Fitting an antibody to a ferredoxin

Small nonpolar side chains offer a binder little to grip, while charged ones are costly to bury without a partner. The site on this target, a ferredoxin from the bacterial candidate phyla, presents both problems: a patch of alanine, valine and proline bordered by acidic residues and lysines.

The target: MDKIKDLKNPSGPVTLKSGHKIWVDRNLCIGAATCIAVSPKTYVLDSEAKAVILESADEDTIENIIESAKACPVAAIIIEDAQGNRVFPK

The starting antibody Fv: VH: EVQLQQSGPELVKPGASVKMSCKASGYTFTEHPMHWVKQKPGQGLEWIGFIAPLRGGTKYNEKFKGKATLTSDKSSSTAYMELSSLTSKDSAVYYCARLEEGGVHLAYWGQGTTLTVSS VL: DVLMTQTPLSLPVSLGDQASISCRSSQSLDIPNGPALLEWYLQKPGQSPKLLIYKVSDRYSGVPDRFSGSGSGTDFTLKISRVEAEDLGVYYCFQILKGPGTFGGGTKLEIK

Predicted starting complex, target first:
């Protein structure tokens, strides 16, 4: 059973095992599920059709998670490295 | 420079399948999803779907599920689209395209592959 | 699917004229935090589409300032202040907000 990584912040921000911080801008997210198509271990849609971040996100590589963010048609997924530098969107 | 080089024109009979290619250069192929677009003669454009080459994740326009299959080969930096059970409605120019770095718009396009389905 | 309706289908002009192309979506493209994700492409004869405008009004790199975009909700416009020969071709609007992404049917800009 997939579990949300942070129940208090279901769409993030959360820190991944790689040290990257990731979150979904719920105002931008339109429920297109393109991020899920790329990284099904990282995201699921909640009842509002917004992406939330799963515990299993740490089972995917940061490279694939970044690709999943690039698949979002509205660039709703934001990623920072461990130093706080913006990785996506730039 | 980002370049997308598509395979040459195809003339095929109804009922056949065809597989066309899109070879990418000028960037790291596995870092960017590849999109496919259909353009029928004298008509508009239709988005078919994308493939994310790193792990092969795909998303299709429902209209094209069962018609189009997207694959890729990381070692040759090449994306493929196979169209099955061809009819005259499939005659079109097909483009591969990639989003701008950090953007959400299709900025890089291949030259197109013309498919003619004729009996 | 979001239907994108362009008018006119054909727009004959003389060089130097102003041209105005309309794109209407079947659903609002408004988002809470910024301009709609509405784009304009130009396809010249024998070429692939080229991006002109994104986010309703932002010109892509190298696009002349005679091109301008405007609109919100369901109603969007591309204007060309003084048409030049290299502007001829088919113009498409494109929305990516509501999956799947959909293009308008096109407007052919041509010399009368």
């Amino acid at each position: 059973m997939d579990k949300i990584k942070d129940l208090k912040n279901p769409s993030g921000p959360v820190t991944l095992k790689s040290g990257h911080k990731i979150w979904v801008d719920r105002n931008l997210c339109i429920g297109a599920a393109t991020c899920i198509a790329v990284s099904p271990k990282t995201y699921v849609l909640d009842s509002e059709a917004k992406a939330v971040i799963l515990e299993s996100a740490d089972e995917d590589t940061i490279e694939n998670i970044i690709e999943s963010a690039k698949a979002c048609p509205v660039a709703a997924i934001i990623i920072e490295d461990a130093q706080g530098n913006r990785v996506f969107p730039k | 420079e980002v370049q997308l080089q598509q395979s040459g024109p195809e003339l095929v009979k109804p009922g056949a399948s065809v597989k066309m290619s899109c070879k990418a250069s000028g960037y790291t192929f596995t870092e960017h999803p590849m999109h496919w677009v259909k353009q029928k003669p004298g008509q508009g454009l239709e988005w078919i779907g994308f493939i994310a080459p790193l792990r092969g994740g795909t998303k299709y326009n429902e209209k094209f599920k069962g018609k189009a299959t997207l694959t890729s080969d990381k070692s040759s930096s090449t994306a493929y689209m196979e169209l099955s059970s061809l009819t005259s409605k499939d005659s079109a120019v097909y483009y591969c395209a990639r989003l701008e770095e950090g953007g959400v718009h299709l900025a890089y396009w291949g030259q197109g592959t013309t498919l003619t389905v004729s009996s | 699917d979001v239907l994108m309706t362009q008018t006119p289908l054909s727009l004959p002009v003389s060089l130097g004229d102003q041209a105005s192309i309309s794109c209407r979506s079947s659903q609002s493209l408004d988002i809470p935090n910024g301009p709609a994700l509405l784009e304009w492409y130009l396809q010249k004869p024998g070429q692939s589409p080229k991006l002109l405008i994104y986010k309703v009004s932002d010109r892509y790199s190298g696009v002349p300032d005679r091109f301008s975009g405007s609109g919100s909700g369901t109603d969007f416009t591309l204007k060309i202040s003084r048409v030049e020969a290299e502007d001829l071709g088919v113009y498409y609007c494109f929305q990516i907000l509501k999956g799947p992404g959909t293009f308008g049917g096109g407007t052919k800009l041509e010399i009368k």

Nothing was measured in a lab: the structures were computed, and each effect was called from how a prediction model rated the interface. Antibody residues carry H: or L: for the heavy or light chain, numbered sequentially along each, and target residues have no prefix. Every round was built on and compared with the parent sequence, the best design up to that point.

The first round, H:P33A, scored far below the parent sequence. The proline, in CDR-H1, had rested against E67, K70 and A71 on a target helix, and with alanine the model could no longer place the antibody reliably. The ring probably supplied both nonpolar surface and loop rigidity.

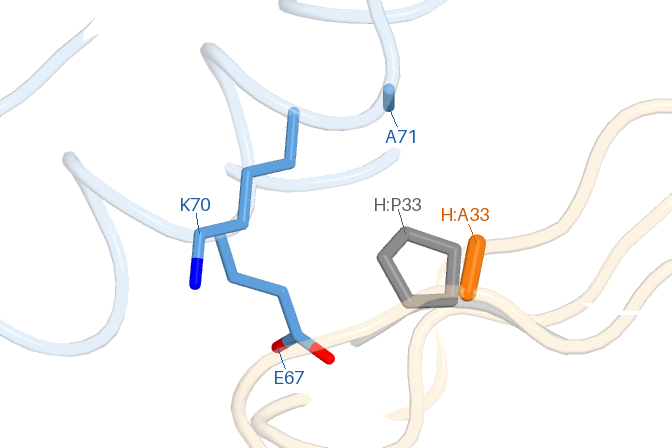
H:P33A overlaid on the parent's pose near E67, K70 and A71, with the old side chain gray, the new one orange and target residues blue. Throughout, dashed lines are the polar contacts of just the one model drawn; a bond that most other predictions lack is treated as absent in the text.

H:P33D was also predicted to bind far more weakly, with no dependable pose. Aspartate might pair with K70, but it would sit near the acidic E67 too. Since neutral alanine had fared badly as well, losing the ring was the simpler explanation.

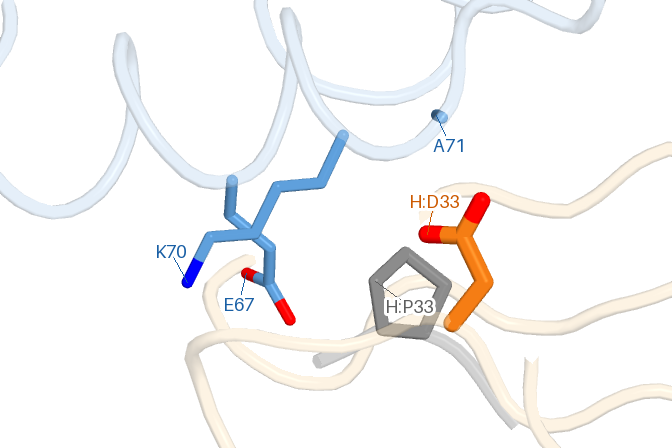
H:P33D overlaid on the parent's pose near E67, K70 and A71.

The pair H:L99D and L:I31N came out far behind in the prediction. The leucine in CDR-H3 had only grazed K70, and the isoleucine in CDR-L1 had only grazed L28. Both substitutions made a greasy side chain polar, but the resulting complex was too uncertain to show which mattered.

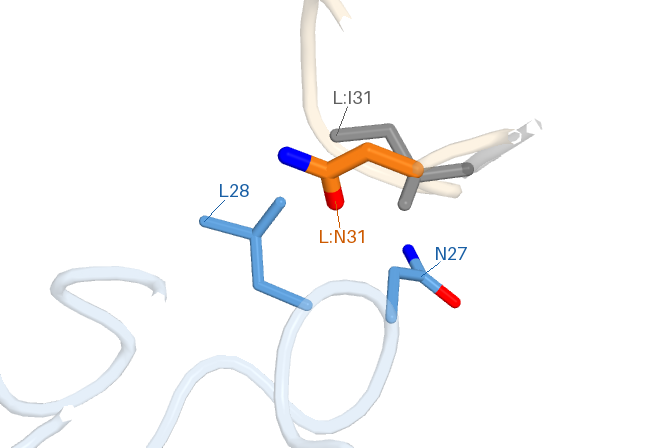
L:I31N overlaid on the parent's pose near N27 and L28.

H:L54W was expected to be a much weaker binder. This CDR-H2 leucine had lain against E63 and N64 while its backbone hydrogen-bonded to E67. No credible pose emerged with tryptophan, whose large rings may not have fitted so close to the helix.

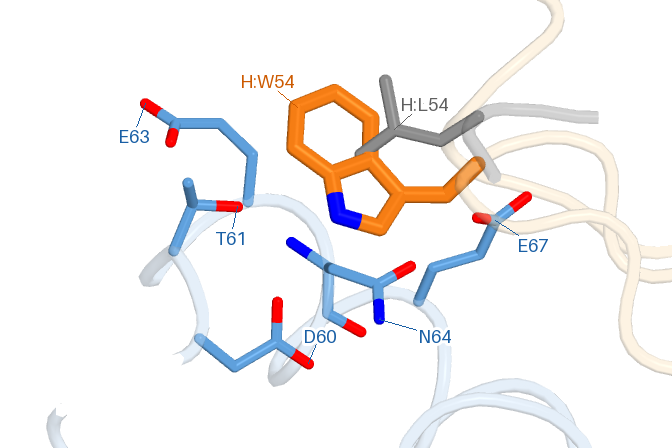
H:L54W overlaid on the parent's pose near D60, T61, E63, N64 and E67.

Together, H:E31N and H:E101D scored far below the parent sequence and left the docking unresolved. H:E31 in CDR-H1 had made a hydrogen bond from its backbone to K70, while H:E101 in CDR-H3 had brushed K70 and K90. Removing one negative charge and shortening the reach of another could have reduced attraction to those lysines, though the effects could not be separated.

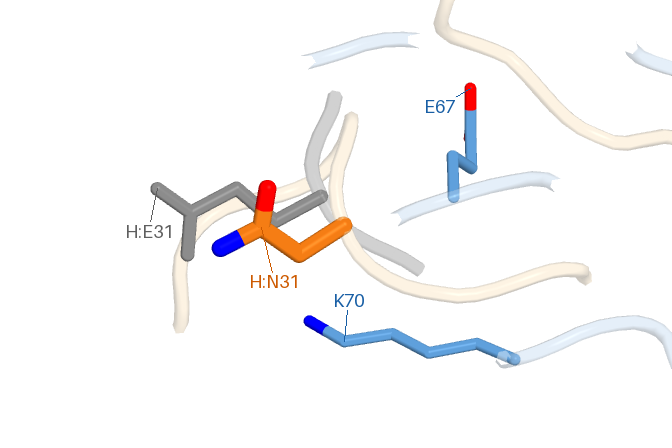
H:E31N overlaid on the parent's pose near E67 and K70.

With H:L54P, the design was predicted to bind much more weakly and had no trustworthy pose. Proline lacks a backbone NH and constrains the loop, so it could have disrupted the bond to E67 along with the packing on E63 and N64. Neither a larger nor a smaller side chain had replaced the leucine's fit.

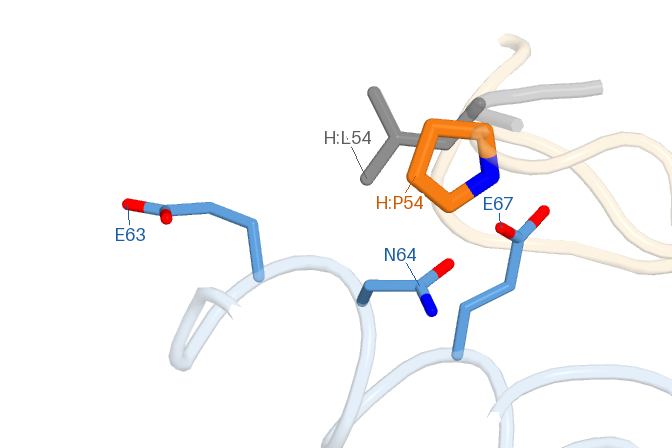
H:L54P overlaid on the parent's pose near E63, N64 and E67.

H:E31K came out far behind in the prediction, again without a settled complex. A backbone bond to K70 could in principle survive a side-chain swap, so the glutamate itself probably mattered. Both replacements tried here removed a negative charge near K70, and lysine added possible repulsion.

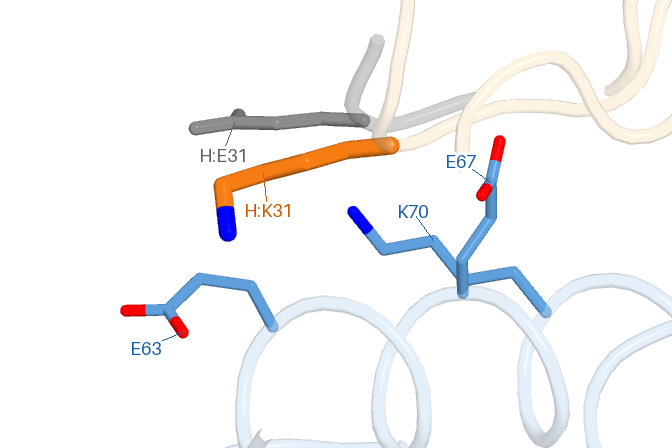
H:E31K overlaid on the parent's pose near E63, E67 and K70.

The round combining H:T30S and H:V104N scored about level with the parent sequence. Serine, like threonine, made only glancing contact with E67. In CDR-H3, valine had covered P73, V74 and A75, whereas asparagine packed against P73 alone and hydrogen-bonded to its backbone. H:K59 also lost its contact with A37. The new bond may have offset the lost packing, and neither substitution was carried forward.

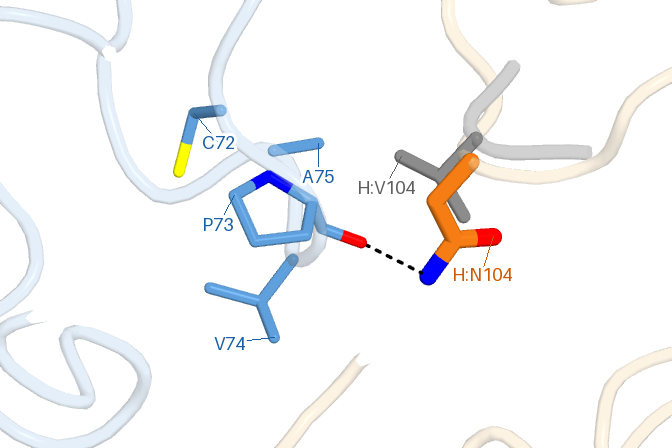
H:V104N near C72, P73, V74 and A75.

H:F50Y with H:G57E, both in CDR-H2, was expected to be a far weaker binder. The phenylalanine had sat on T34, V38 and A71, and the glycine had just reached A37. Each substitution added polar atoms beside a mostly nonpolar surface, and no reliable pose remained to tell their effects apart.

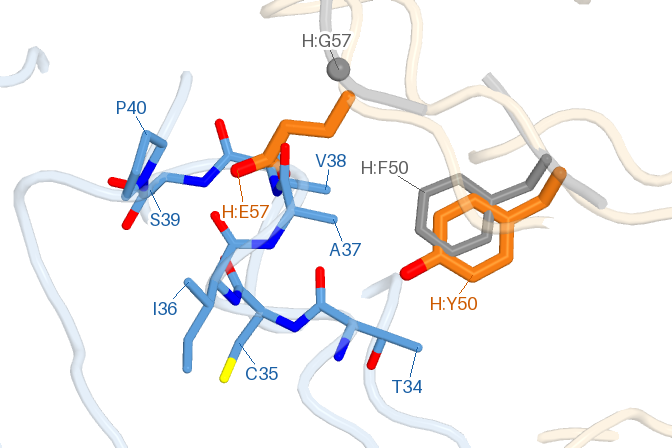
H:F50Y and H:G57E overlaid on the parent's pose near target residues T34 through P40.

L:P32Y scored far below the parent sequence. This CDR-L1 proline had hardly any contact beyond a light touch on N27, so the contacts did not explain why the model lost confidence in the complex. The proline may have helped shape the loop.

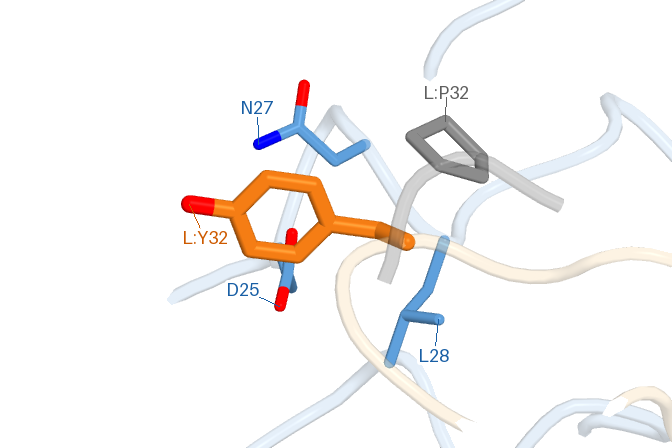
L:P32Y overlaid on the parent's pose near D25, N27 and L28.

Two leucine-to-isoleucine substitutions, H:L54I and L:L37I, together came out far behind in the prediction. The leucines had packed on E63 and N64 and on V74, respectively, and the variant found no convincing placement. Isoleucine is the same size but branches closer to the backbone, suggesting that shape mattered at one or both positions.

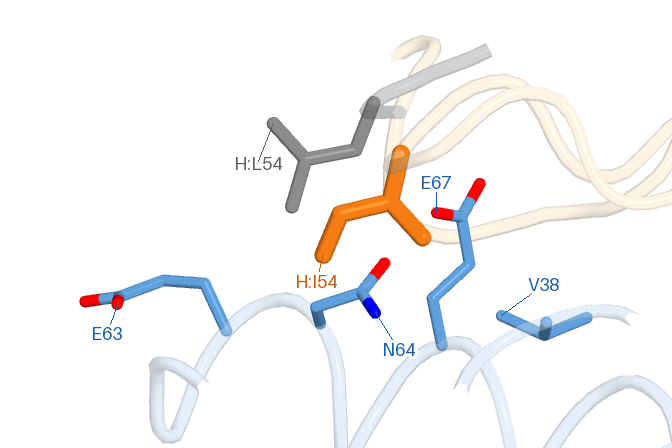
H:L54I overlaid on the parent's pose near V38, E63, N64 and E67.

On its own, H:F50Y was predicted to bind far more weakly, with the pose again uncertain. One added hydroxyl was therefore enough, without H:G57E. Against T34, V38 and A71, it probably lacked either room or a good hydrogen-bonding partner.

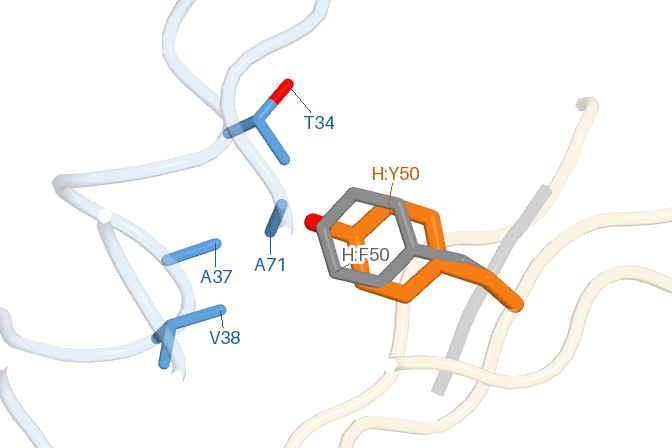
H:F50Y near T34, A37, V38 and A71.

H:H32Y scored far above the parent sequence and took its place. Tyrosine packed on K70 as histidine had, and its larger ring may have better covered the lysine's hydrocarbon stem. The clearer changes were in CDR-H3: H:L99 now packed on K70, H:G102 formed a backbone-to-backbone hydrogen bond with K90, and H:V104 gained F88 while giving up V74. The benefit may thus have come partly from repositioning that neighboring loop.

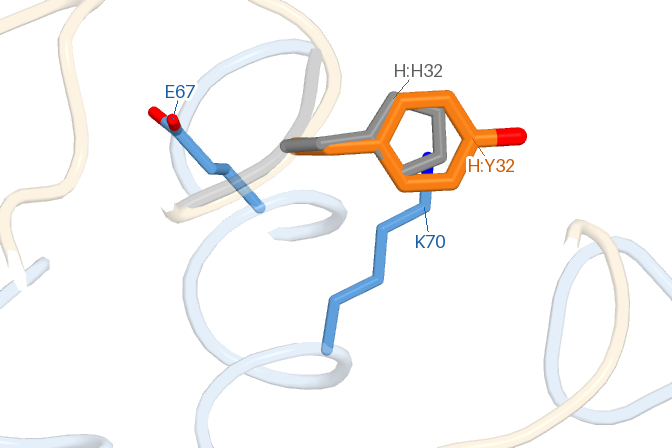
H:H32Y near E67 and K70.

Added to this new parent, L:I31N and L:D58N came out ahead in the prediction, and both were kept. Position L:31 still only skimmed L28, and L:58, in CDR-L2, had no consistent target contact before or after. Nearby, however, L:N33 gained a hydrogen bond to the backbone of N27. A small shift in CDR-L1 or the removal of a negative charge could have helped, but neither substitution was tested alone. The result also cast suspicion on H:L99D in the earlier pairing with L:I31N, although the parent had since changed.

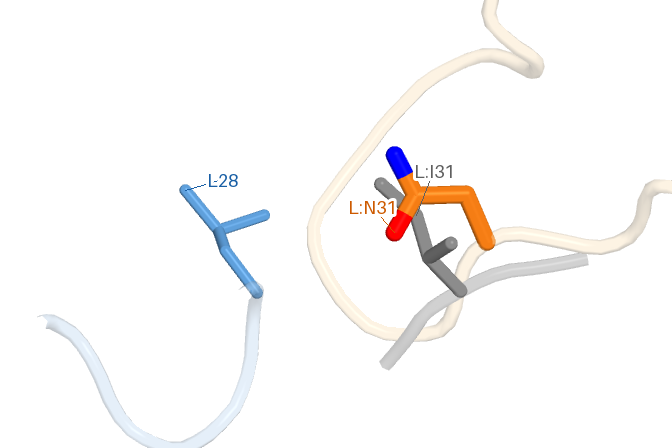
L:I31N near L28.

L:N33F was expected to be a much weaker binder than the updated parent sequence. Asparagine had packed on N27 and L28 and bonded to the backbone of N27. Phenylalanine kept only the packing on N27, and its ring could not replace the hydrogen bond, which likely accounted for much of the drop.

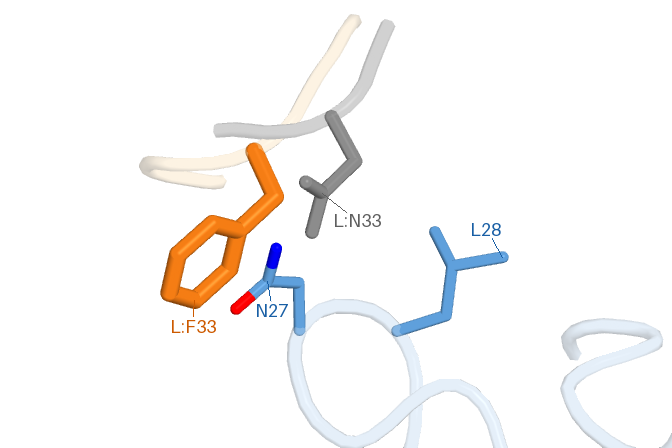
L:N33F near N27 and L28.

The best design overall carried H:H32Y, L:I31N and L:D58N. It scored far above the starting antibody, and its interface was modelled with confidence.

Its sequence: VH: EVQLQQSGPELVKPGASVKMSCKASGYTFTEYPMHWVKQKPGQGLEWIGFIAPLRGGTKYNEKFKGKATLTSDKSSSTAYMELSSLTSKDSAVYYCARLEEGGVHLAYWGQGTTLTVSS VL: DVLMTQTPLSLPVSLGDQASISCRSSQSLDNPNGPALLEWYLQKPGQSPKLLIYKVSNRYSGVPDRFSGSGSGTDFTLKISRVEAEDLGVYYCFQILKGPGTFGGGTKLEIK

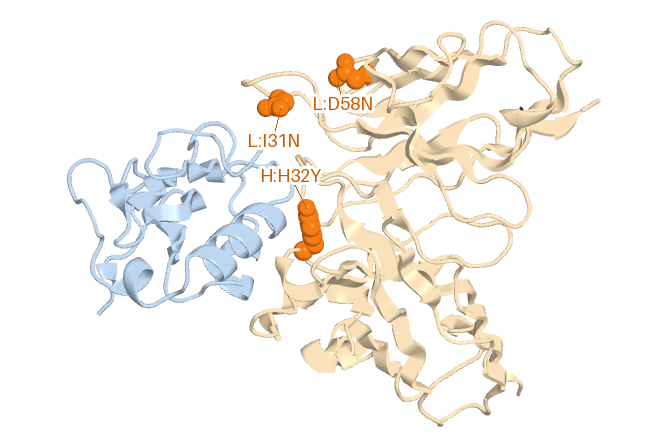
The whole final complex, with the target pale blue, the antibody pale orange and side chains that differ from the start as orange spheres.

The predictions for this target favor a closely fitted heavy-chain core: proline at H:33 against E67, K70 and A71, phenylalanine at H:50 on the nonpolar patch, and leucine at H:54 with its backbone bonded to E67. Around K70, they favor glutamate at H:31 and tyrosine at H:32. At the edge, they favor asparagine at L:33 to bond with the backbone of N27, proline at L:32, and the asparagine pair at L:31 and L:58. The modelled interface also includes the H:R55 salt bridge to D60, the H:G102 backbone bond to K90, and nonpolar packing by H:A52, H:L99, H:V104 and L:L37, though none of these was tested in isolation.

The predictions argue against replacing either proline, adding a hydroxyl at H:50, reshaping H:54, reversing the charge at H:31, or trading the hydrogen bond at L:33 for hydrophobic bulk.